The target is a HotDog ACOT-type domain-containing protein from Bacillales.

Target sequence: MNAKPCKLSRCVKANVVLPPDTQHHHTLFGGRLMQLIDEVAVLSATRHARRPCVTASTDSVDFLSPVRVGDSICLVAYVTWTSRTSMEVFIRSTAEDLMTGERRIAAVSFQTLVAVDDNGKPMPVPEVIPETEEEEYLFKTAPMRAISRKRHRKETKELIETLTFINTNHLDVNEQLYGVVTG

Starting minibinder sequence: GDRLRRARRRLAEAETAEDAAIVLYLIAYELIMRNGRMSVRDAGSALRDAEMDPDGVRAMAAQLRRGMSGEDRELFEEAVEEALRRIRRSQ

Here is the predicted structure of the unmutated complex.
Amino acid sequence: MNAKPCKLSRCVKANVVLPPDTQHHHTLFGGRLMQLIDEVAVLSATRHARRPCVTASTDSVDFLSPVRVGDSICLVAYVTWTSRTSMEVFIRSTAEDLMTGERRIAAVSFQTLVAVDDNGKPMPVPEVIPETEEEEYLFKTAPMRAISRKRHRKETKELIETLTFINTNHLDVNEQLYGVVTG
Amino acid sequence: GDRLRRARRRLAEAETAEDAAIVLYLIAYELIMRNGRMSVRDAGSALRDAEMDPDGVRAMAAQLRRGMSGEDRELFEEAVEEALRRIRRSQ
């Protein structure tokens, strides 16, 4: 399986921000931006793997600048690093004031996707070849982001175990967690 | 060159096993990229999977050194010893 340059997975999605996309103060819903991020990330990963891909995780996203009705939002995504079956996708979301042409970064984000076969089982993906300074930096630092994801997953597991233990002291853990007595 | 020197300067700032693991990975990255004896994906996986304690750092370093030889390996092993010394001093 031959490695592929990052640019071969590059995907661009551009939208004008319209009133149905917005909330109070005419700003883009964070959930709508997250949807656009997910869509372009899946497209990028699928282009790289040439297989159906499922999202395994989304890193936290900080919304760095408000995006308003009349702005455009442009998302650029590409695969930055791979393991055997998974891909890290970088997404840069850029807002533009269409009247002035001023541009600003609205968000940067990372998603991890897994290529799957017809039975939903993970499949191998090609490696990436970084070619630009940005691509090399993201490639080189990807394992450090993976450590952070692993630590976060461990902390989440420990939190769930702790919350489950706390609720066991009430004699009805399922009712506390789900509102249902299971027997 | 310049990237390798920057990675080595970060050794002076390593205070935890995680810091050491990251710095050693960055040094190995530059050395492996020059010589190509191990895939960088495998080097990244060694960092990703490492336990963040002194034994885990030693195990990760042992994996990474297989990707290099000669003077590069000697340089890397010197960095490993320095990183482990700094972890001990910070305990």

All structures and outcomes here are computed rather than measured, with each design judged at its predicted binding interface.

Problem 1. With the starting design as the parent, what do the binder mutations R3Y and E18K do together?

Solution. The pair is predicted to impair binding, so the parent stays. In the parent, Arg3 on helix 1 forms a salt bridge with target Glu136, and Glu18 on helix 2 forms one with target Arg151. The variant cannot be placed reliably, so its contacts are unknown. Tyrosine lacks arginine's charge and lysine could repel Arg151, so either mutation may be responsible.

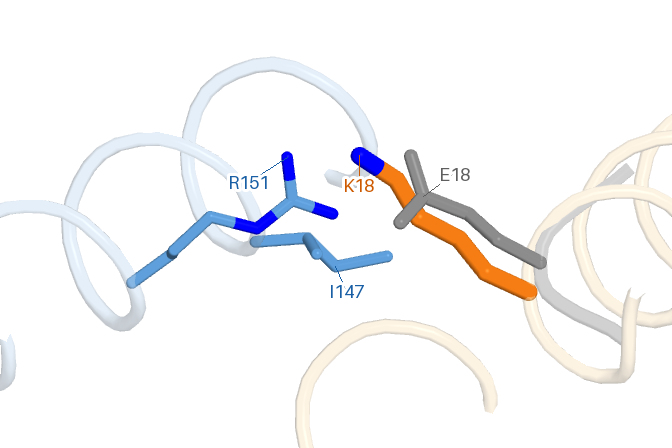
E18K beside target Ile147 and Arg151, with the old side chain in gray, the new one in orange and target residues in blue. Each close-up shows one of several predicted models, with close polar atoms joined by dashes; the text follows the consensus of the predictions, so the two can differ.

Problem 2. How does R48M, on binder helix 3, affect the interface?

Solution. It is computed to be favorable and is carried forward. Arg48 rests against only target Ala146, whereas Met48 also reaches Trp81 and Pro143. A flexible, uncharged side chain probably suits this nonpolar patch better than a charged one.

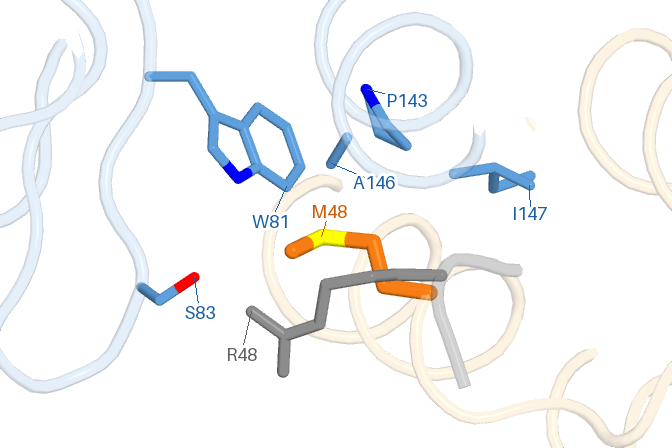
R48M with target Trp81, Pro143 and Ala146.

Problem 3. What follows from combining Y25Q and L26A on helix 2?

Solution. This step is predicted to be severely damaging and is dropped. The parent's Tyr25 hydrogen-bonds to the backbone of target Lys140 and lies against Pro143, while its Leu26 contacts Lys140. No dependable pose emerges for the variant. Both mutations remove nonpolar bulk, a likely cause, though their effects cannot be separated.

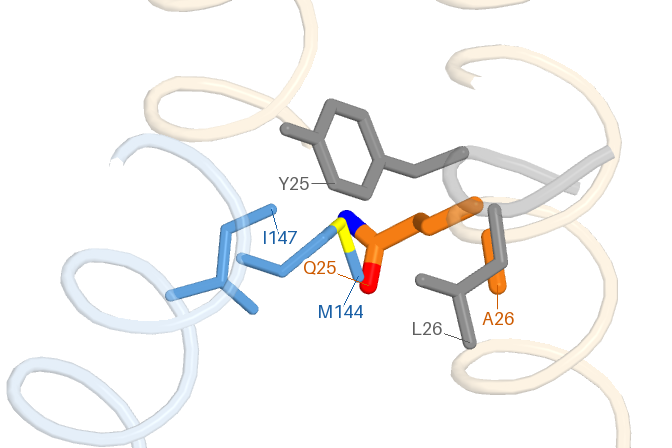
Y25Q and L26A near target Met144 and Ile147, with the old binder laid onto the new pose.

Problem 4. What happens when G44Y puts an aromatic ring on helix 3?

Solution. Binding is predicted to diminish sharply, and the parent keeps Gly44. Glycine only grazes target Trp81 and Pro143, while tyrosine presses against both. Meanwhile, binder Arg41 shifts its hydrogen bond from the backbone of target Ser83 to that of Thr82. Glycine may allow a close approach of the helix that a side chain disturbs, even while adding contact.

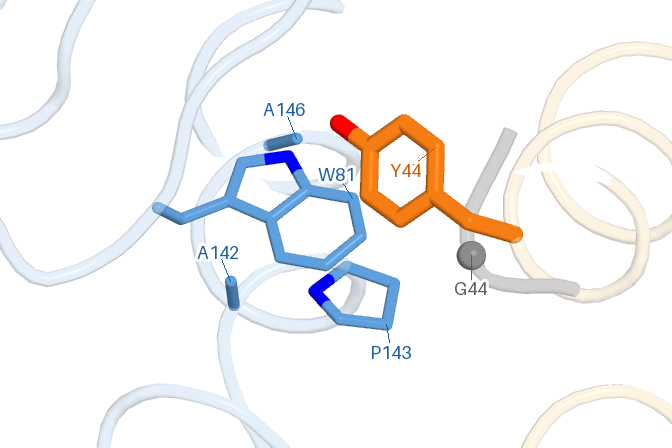
G44Y with target Trp81, Ala142, Pro143 and Ala146.

Problem 5. What does R41Y do, one turn earlier on the same helix?

Solution. The mutation is predicted to boost binding and joins the parent. Arg41 contacts target Ser83 and Glu127, with a hydrogen bond to the former's backbone and a salt bridge to the latter. Tyr41 instead nestles against target Trp81, Thr82, Glu127 and Phe139, and hydrogen-bonds to Thr82 and the Val128 backbone. A ring with aromatic neighbors and a hydroxyl with polar partners appear to outweigh the lost salt bridge.

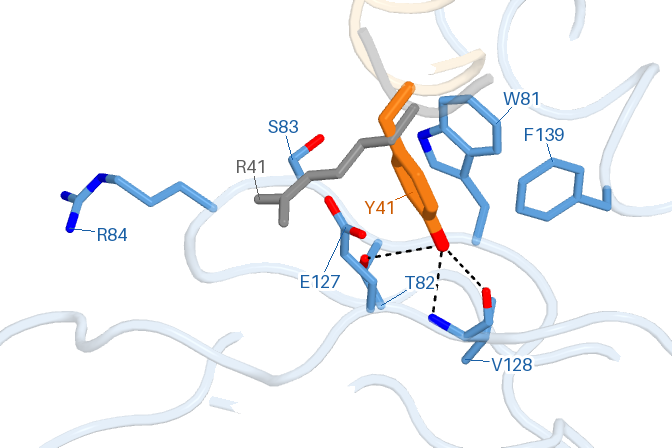
R41Y among target Trp81, Thr82, Ser83, Glu127, Val128 and Phe139.

Problem 6. With Tyr41 in place, how does G44R fare?

Solution. It is computed to be highly unfavorable and is not kept. Gly44 sits just at the surface of target Trp81 and Pro143, but the arginine variant has no trustworthy placement from which to read contacts. There is plausibly too little room here for a long, charged side chain.

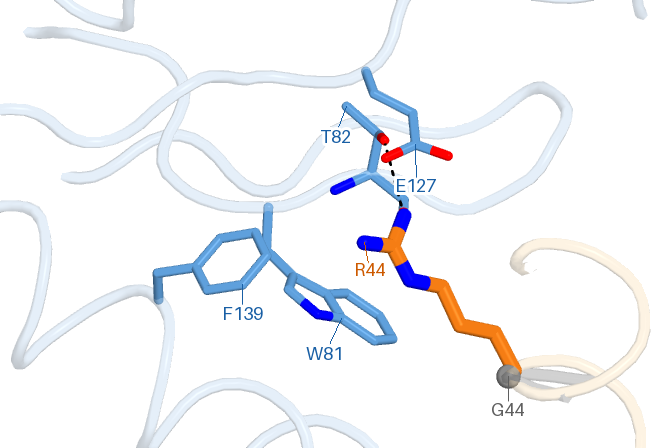
G44R near target Trp81, Thr82, Glu127 and Phe139, with the old binder superimposed on the new pose.

Problem 7. What is the joint effect of M33K on helix 2 and V40L on helix 3?

Solution. Together they are predicted to improve binding, and both enter the parent. Met33 has no consistent partner, whereas Lys33 forms a salt bridge with target Glu136. Leu40 contacts target Phe139, as valine does, and binder Arg3 gains a salt bridge to target Glu133. Better charge pairing, leucine's longer reach or both could explain the gain.

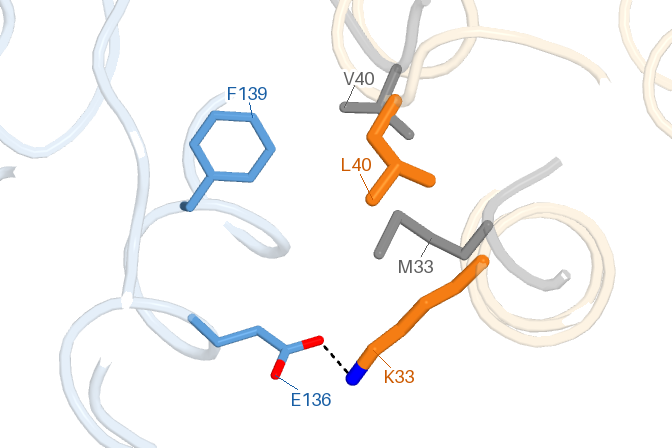
V40L and M33K with target Glu136 and Phe139.

Problem 8. What does the charge reversal E51R do in a binder loop?

Solution. It is predicted to be tolerated, with essentially no change, and the parent retains Glu51. Neither side chain holds a lasting contact with the target, which probably explains why the charge matters so little.

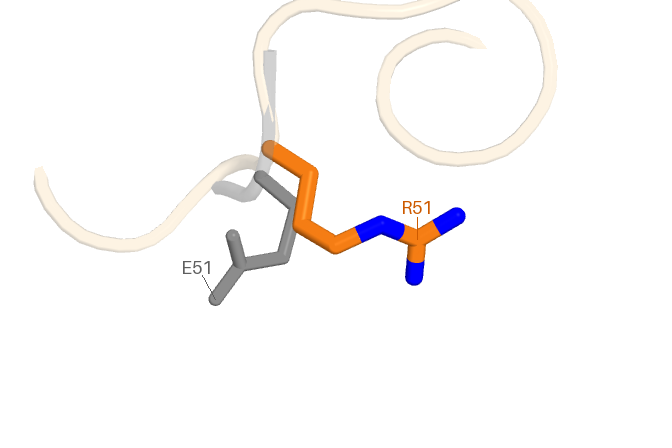
E51R, with no target residue near enough to be drawn.

Problem 9. How does the design respond to Y41R combined with G44L?

Solution. The combination is predicted to impair binding greatly and is set aside. Arg41 recovers the salt bridge to target Glu127 and hydrogen-bonds to Thr82 and Ser83, but lacks tyrosine's packing against Trp81 and Phe139. Leu44 now touches those rings and Pro143, while binder Leu40 loses target Phe139 and binder Leu47 loses target Met144. Undoing step 5 and crowding position 44 probably both contribute.

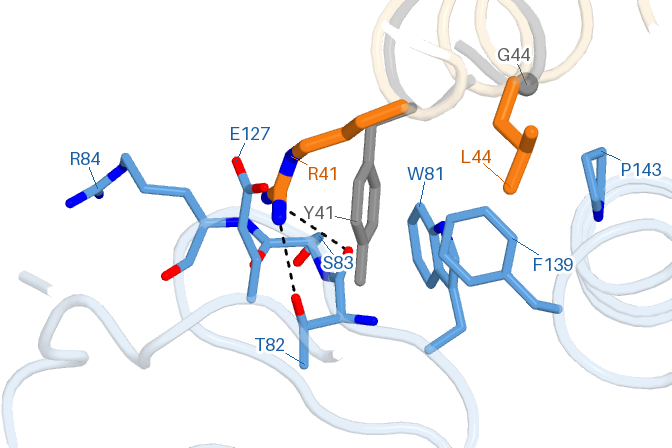
Y41R and G44L with target Trp81, Thr82, Ser83, Glu127, Phe139 and Pro143.

Problem 10. What comes of placing a positive charge on helix 3 with L40K?

Solution. The result is computed to be unfavorable, so Leu40 stays. Lysine keeps leucine's contact with target Phe139 and adds a salt bridge to Glu136, so the contacts alone do not explain the decline. One possibility is that partly burying a charge costs more than it returns, since Glu136 already pairs with binder Arg3 and Lys33.

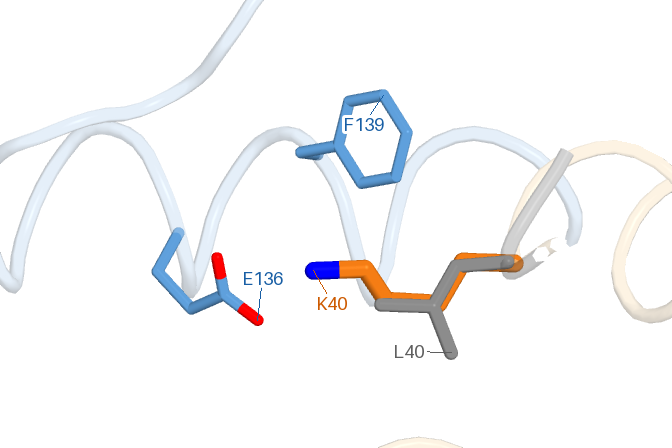
L40K beside target Glu136 and Phe139.

Problem 11. What happens when Y25W accompanies G44S?

Solution. The two are predicted to be very damaging, and neither is kept. Trp25 preserves tyrosine's hydrogen bond to the backbone of target Lys140 and its contact with Pro143, and Ser44 meets Pro143 more fully than glycine does. However, binder Arg3 loses target Glu133, and binder Leu47 loses target Met144. Even serine may be too large at position 44, although the bulkier Trp25 could also be responsible.

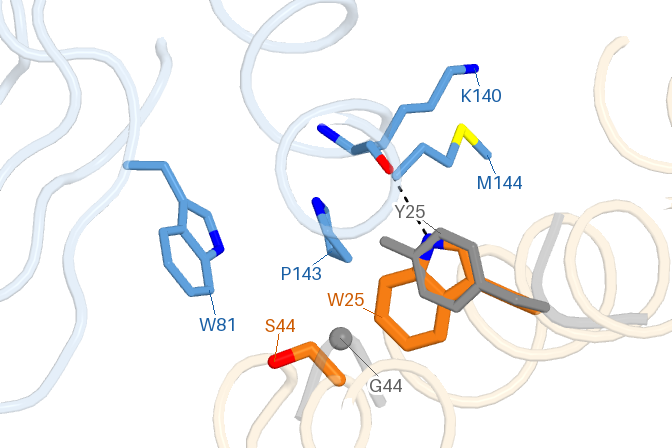
Y25W and G44S with target Trp81, Lys140, Pro143 and Met144.

Problem 12. How do I22L on helix 2 and M48E on helix 3 fare as a pair?

Solution. They are predicted to diminish binding, leaving the parent unchanged. Leu22 contacts target Met144 just as isoleucine does. Glu48 keeps target Ala146 but gives up methionine's contacts with Trp81 and Pro143, and binder Met52 parts from target Ile147. The resemblance to Arg48 suggests that charge suits this patch poorly, though a cost from I22L cannot be excluded.

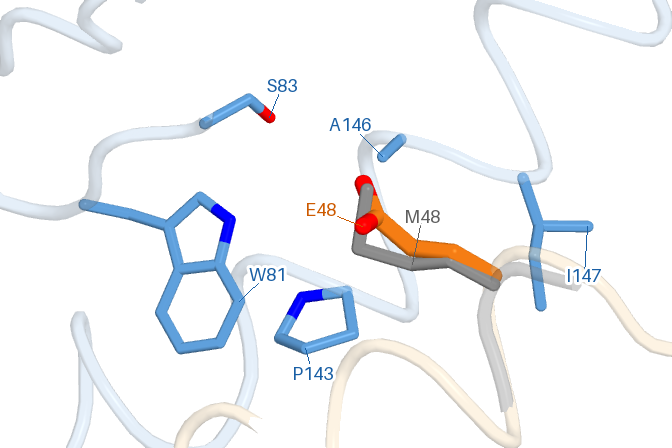
M48E with target Trp81, Pro143, Ala146 and Ile147.

Problem 13. What is the effect of Y29V on helix 2?

Solution. Valine is computed to be unfavorable here and is not adopted. Tyr29 spans target Phe139 and Lys140, but Val29 reaches only Lys140. Binder Lys33 also loses its salt bridge to target Glu136, and binder Tyr41 its packing against target Thr82. The ring seems both to cover Phe139 and to support nearby contacts.

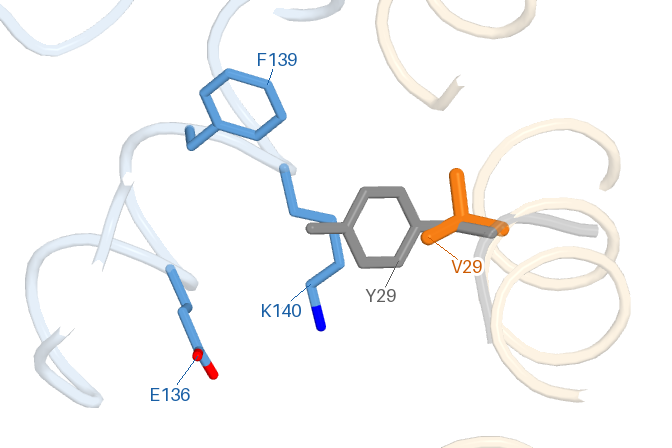
Y29V beside target Glu136, Phe139 and Lys140.

Problem 14. What do R10H on helix 1 and Y41L on helix 3 do together?

Solution. This step is predicted to impair binding severely, so the parent stands. Arg10 merely brushes target Met144, and His10 has no regular partner. Leu41 still touches target Trp81, Glu127 and Phe139, but loses Thr82 and the hydrogen bond to the Val128 backbone. Losing tyrosine is the likelier cause, although the mutations are not tested separately.

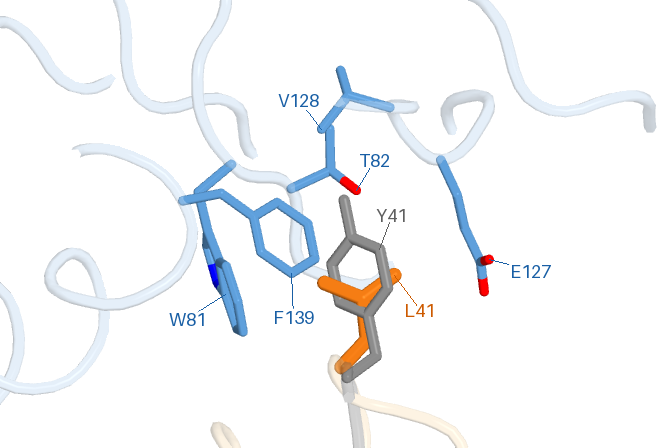
Y41L among target Trp81, Thr82, Glu127, Val128 and Phe139.

Problem 15. What follows from reversing a charge on helix 1 with R3E?

Solution. The mutation is computed to be roughly neutral, and Arg3 remains in the parent. Arginine forms salt bridges with target Glu133 and Glu136, whereas glutamate pairs with target Lys140. With both charges available on the target helix, one pairing apparently substitutes for the other.

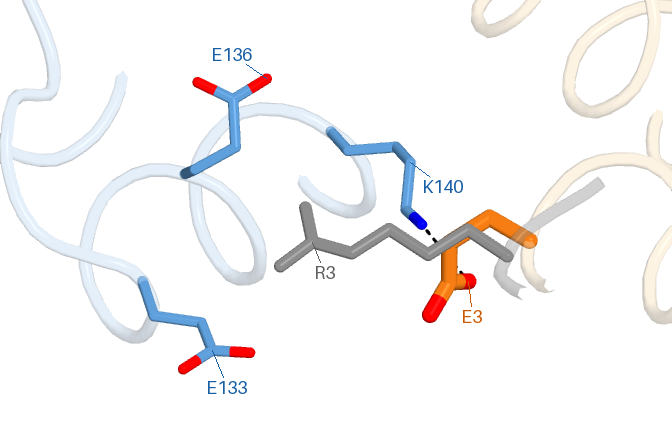
R3E with target Glu133, Glu136 and Lys140.

Problem 16. How does Y29W compare with the parent?

Solution. Tryptophan is predicted to be tolerated without a clear gain, so Tyr29 stays. Both rings lie against target Phe139 and Lys140. Binder Tyr41 gains a hydrogen bond to the backbone of target Thr82, while binder Leu40 loses contact with Phe139, and these changes may offset each other. Taken with Y29V, this suggests that position 29 benefits from a large ring of either kind.

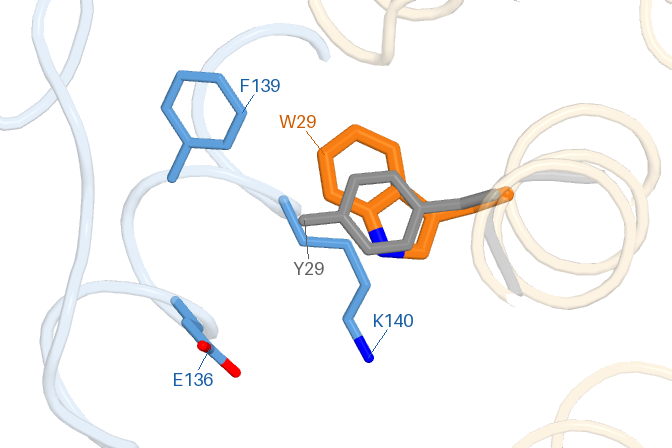
Y29W beside target Glu136, Phe139 and Lys140.

The best design overall is the parent from step 7, which carries M33K, V40L, R41Y and R48M. It is computed to be far more favorable than the start, and its interface is predicted with confidence.

Final minibinder sequence: GDRLRRARRRLAEAETAEDAAIVLYLIAYELIKRNGRMSLYDAGSALMDAEMDPDGVRAMAAQLRRGMSGEDRELFEEAVEEALRRIRRSQ

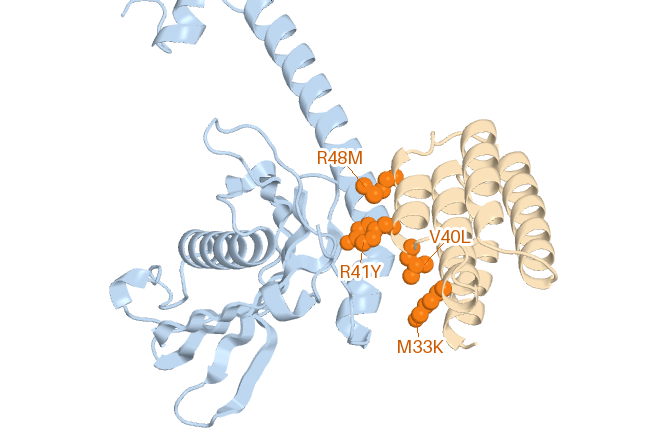
The whole final complex, with the target in pale blue, the binder in pale orange and the side chains that differ from the start as orange spheres.

The predictions favor a binder whose helices 2 and 3 cover the target helix from Glu136 to Arg151, along with nearby Trp81. On binder helix 3, they favor tyrosine at 41 for aromatic packing combined with hydrogen bonds, methionine at 48 for the nonpolar patch around target Trp81 and Pro143, leucine over lysine at 40, and glycine at 44. Binder Leu47 and Met52 extend the packing to target Ile147.

On binder helix 2, the preferred design has an aromatic ring at 29 and keeps Ile22, Tyr25 and Leu26 against the surface formed by target Lys140, Pro143 and Met144. Salt bridges border this core, joining binder Glu18, Glu30 and Lys33 to target Arg151, Lys140 and Glu136, respectively. Binder positions 3 and 51 accept either charge.

The predictions argue against adding a side chain at binder position 44, placing charge at 40 or 48, shrinking the ring at 29 to valine, or replacing Tyr41. From paired mutations only, they also caution against trimming Tyr25 and Leu26, or giving up the salt bridges of Arg3 and Glu18 together.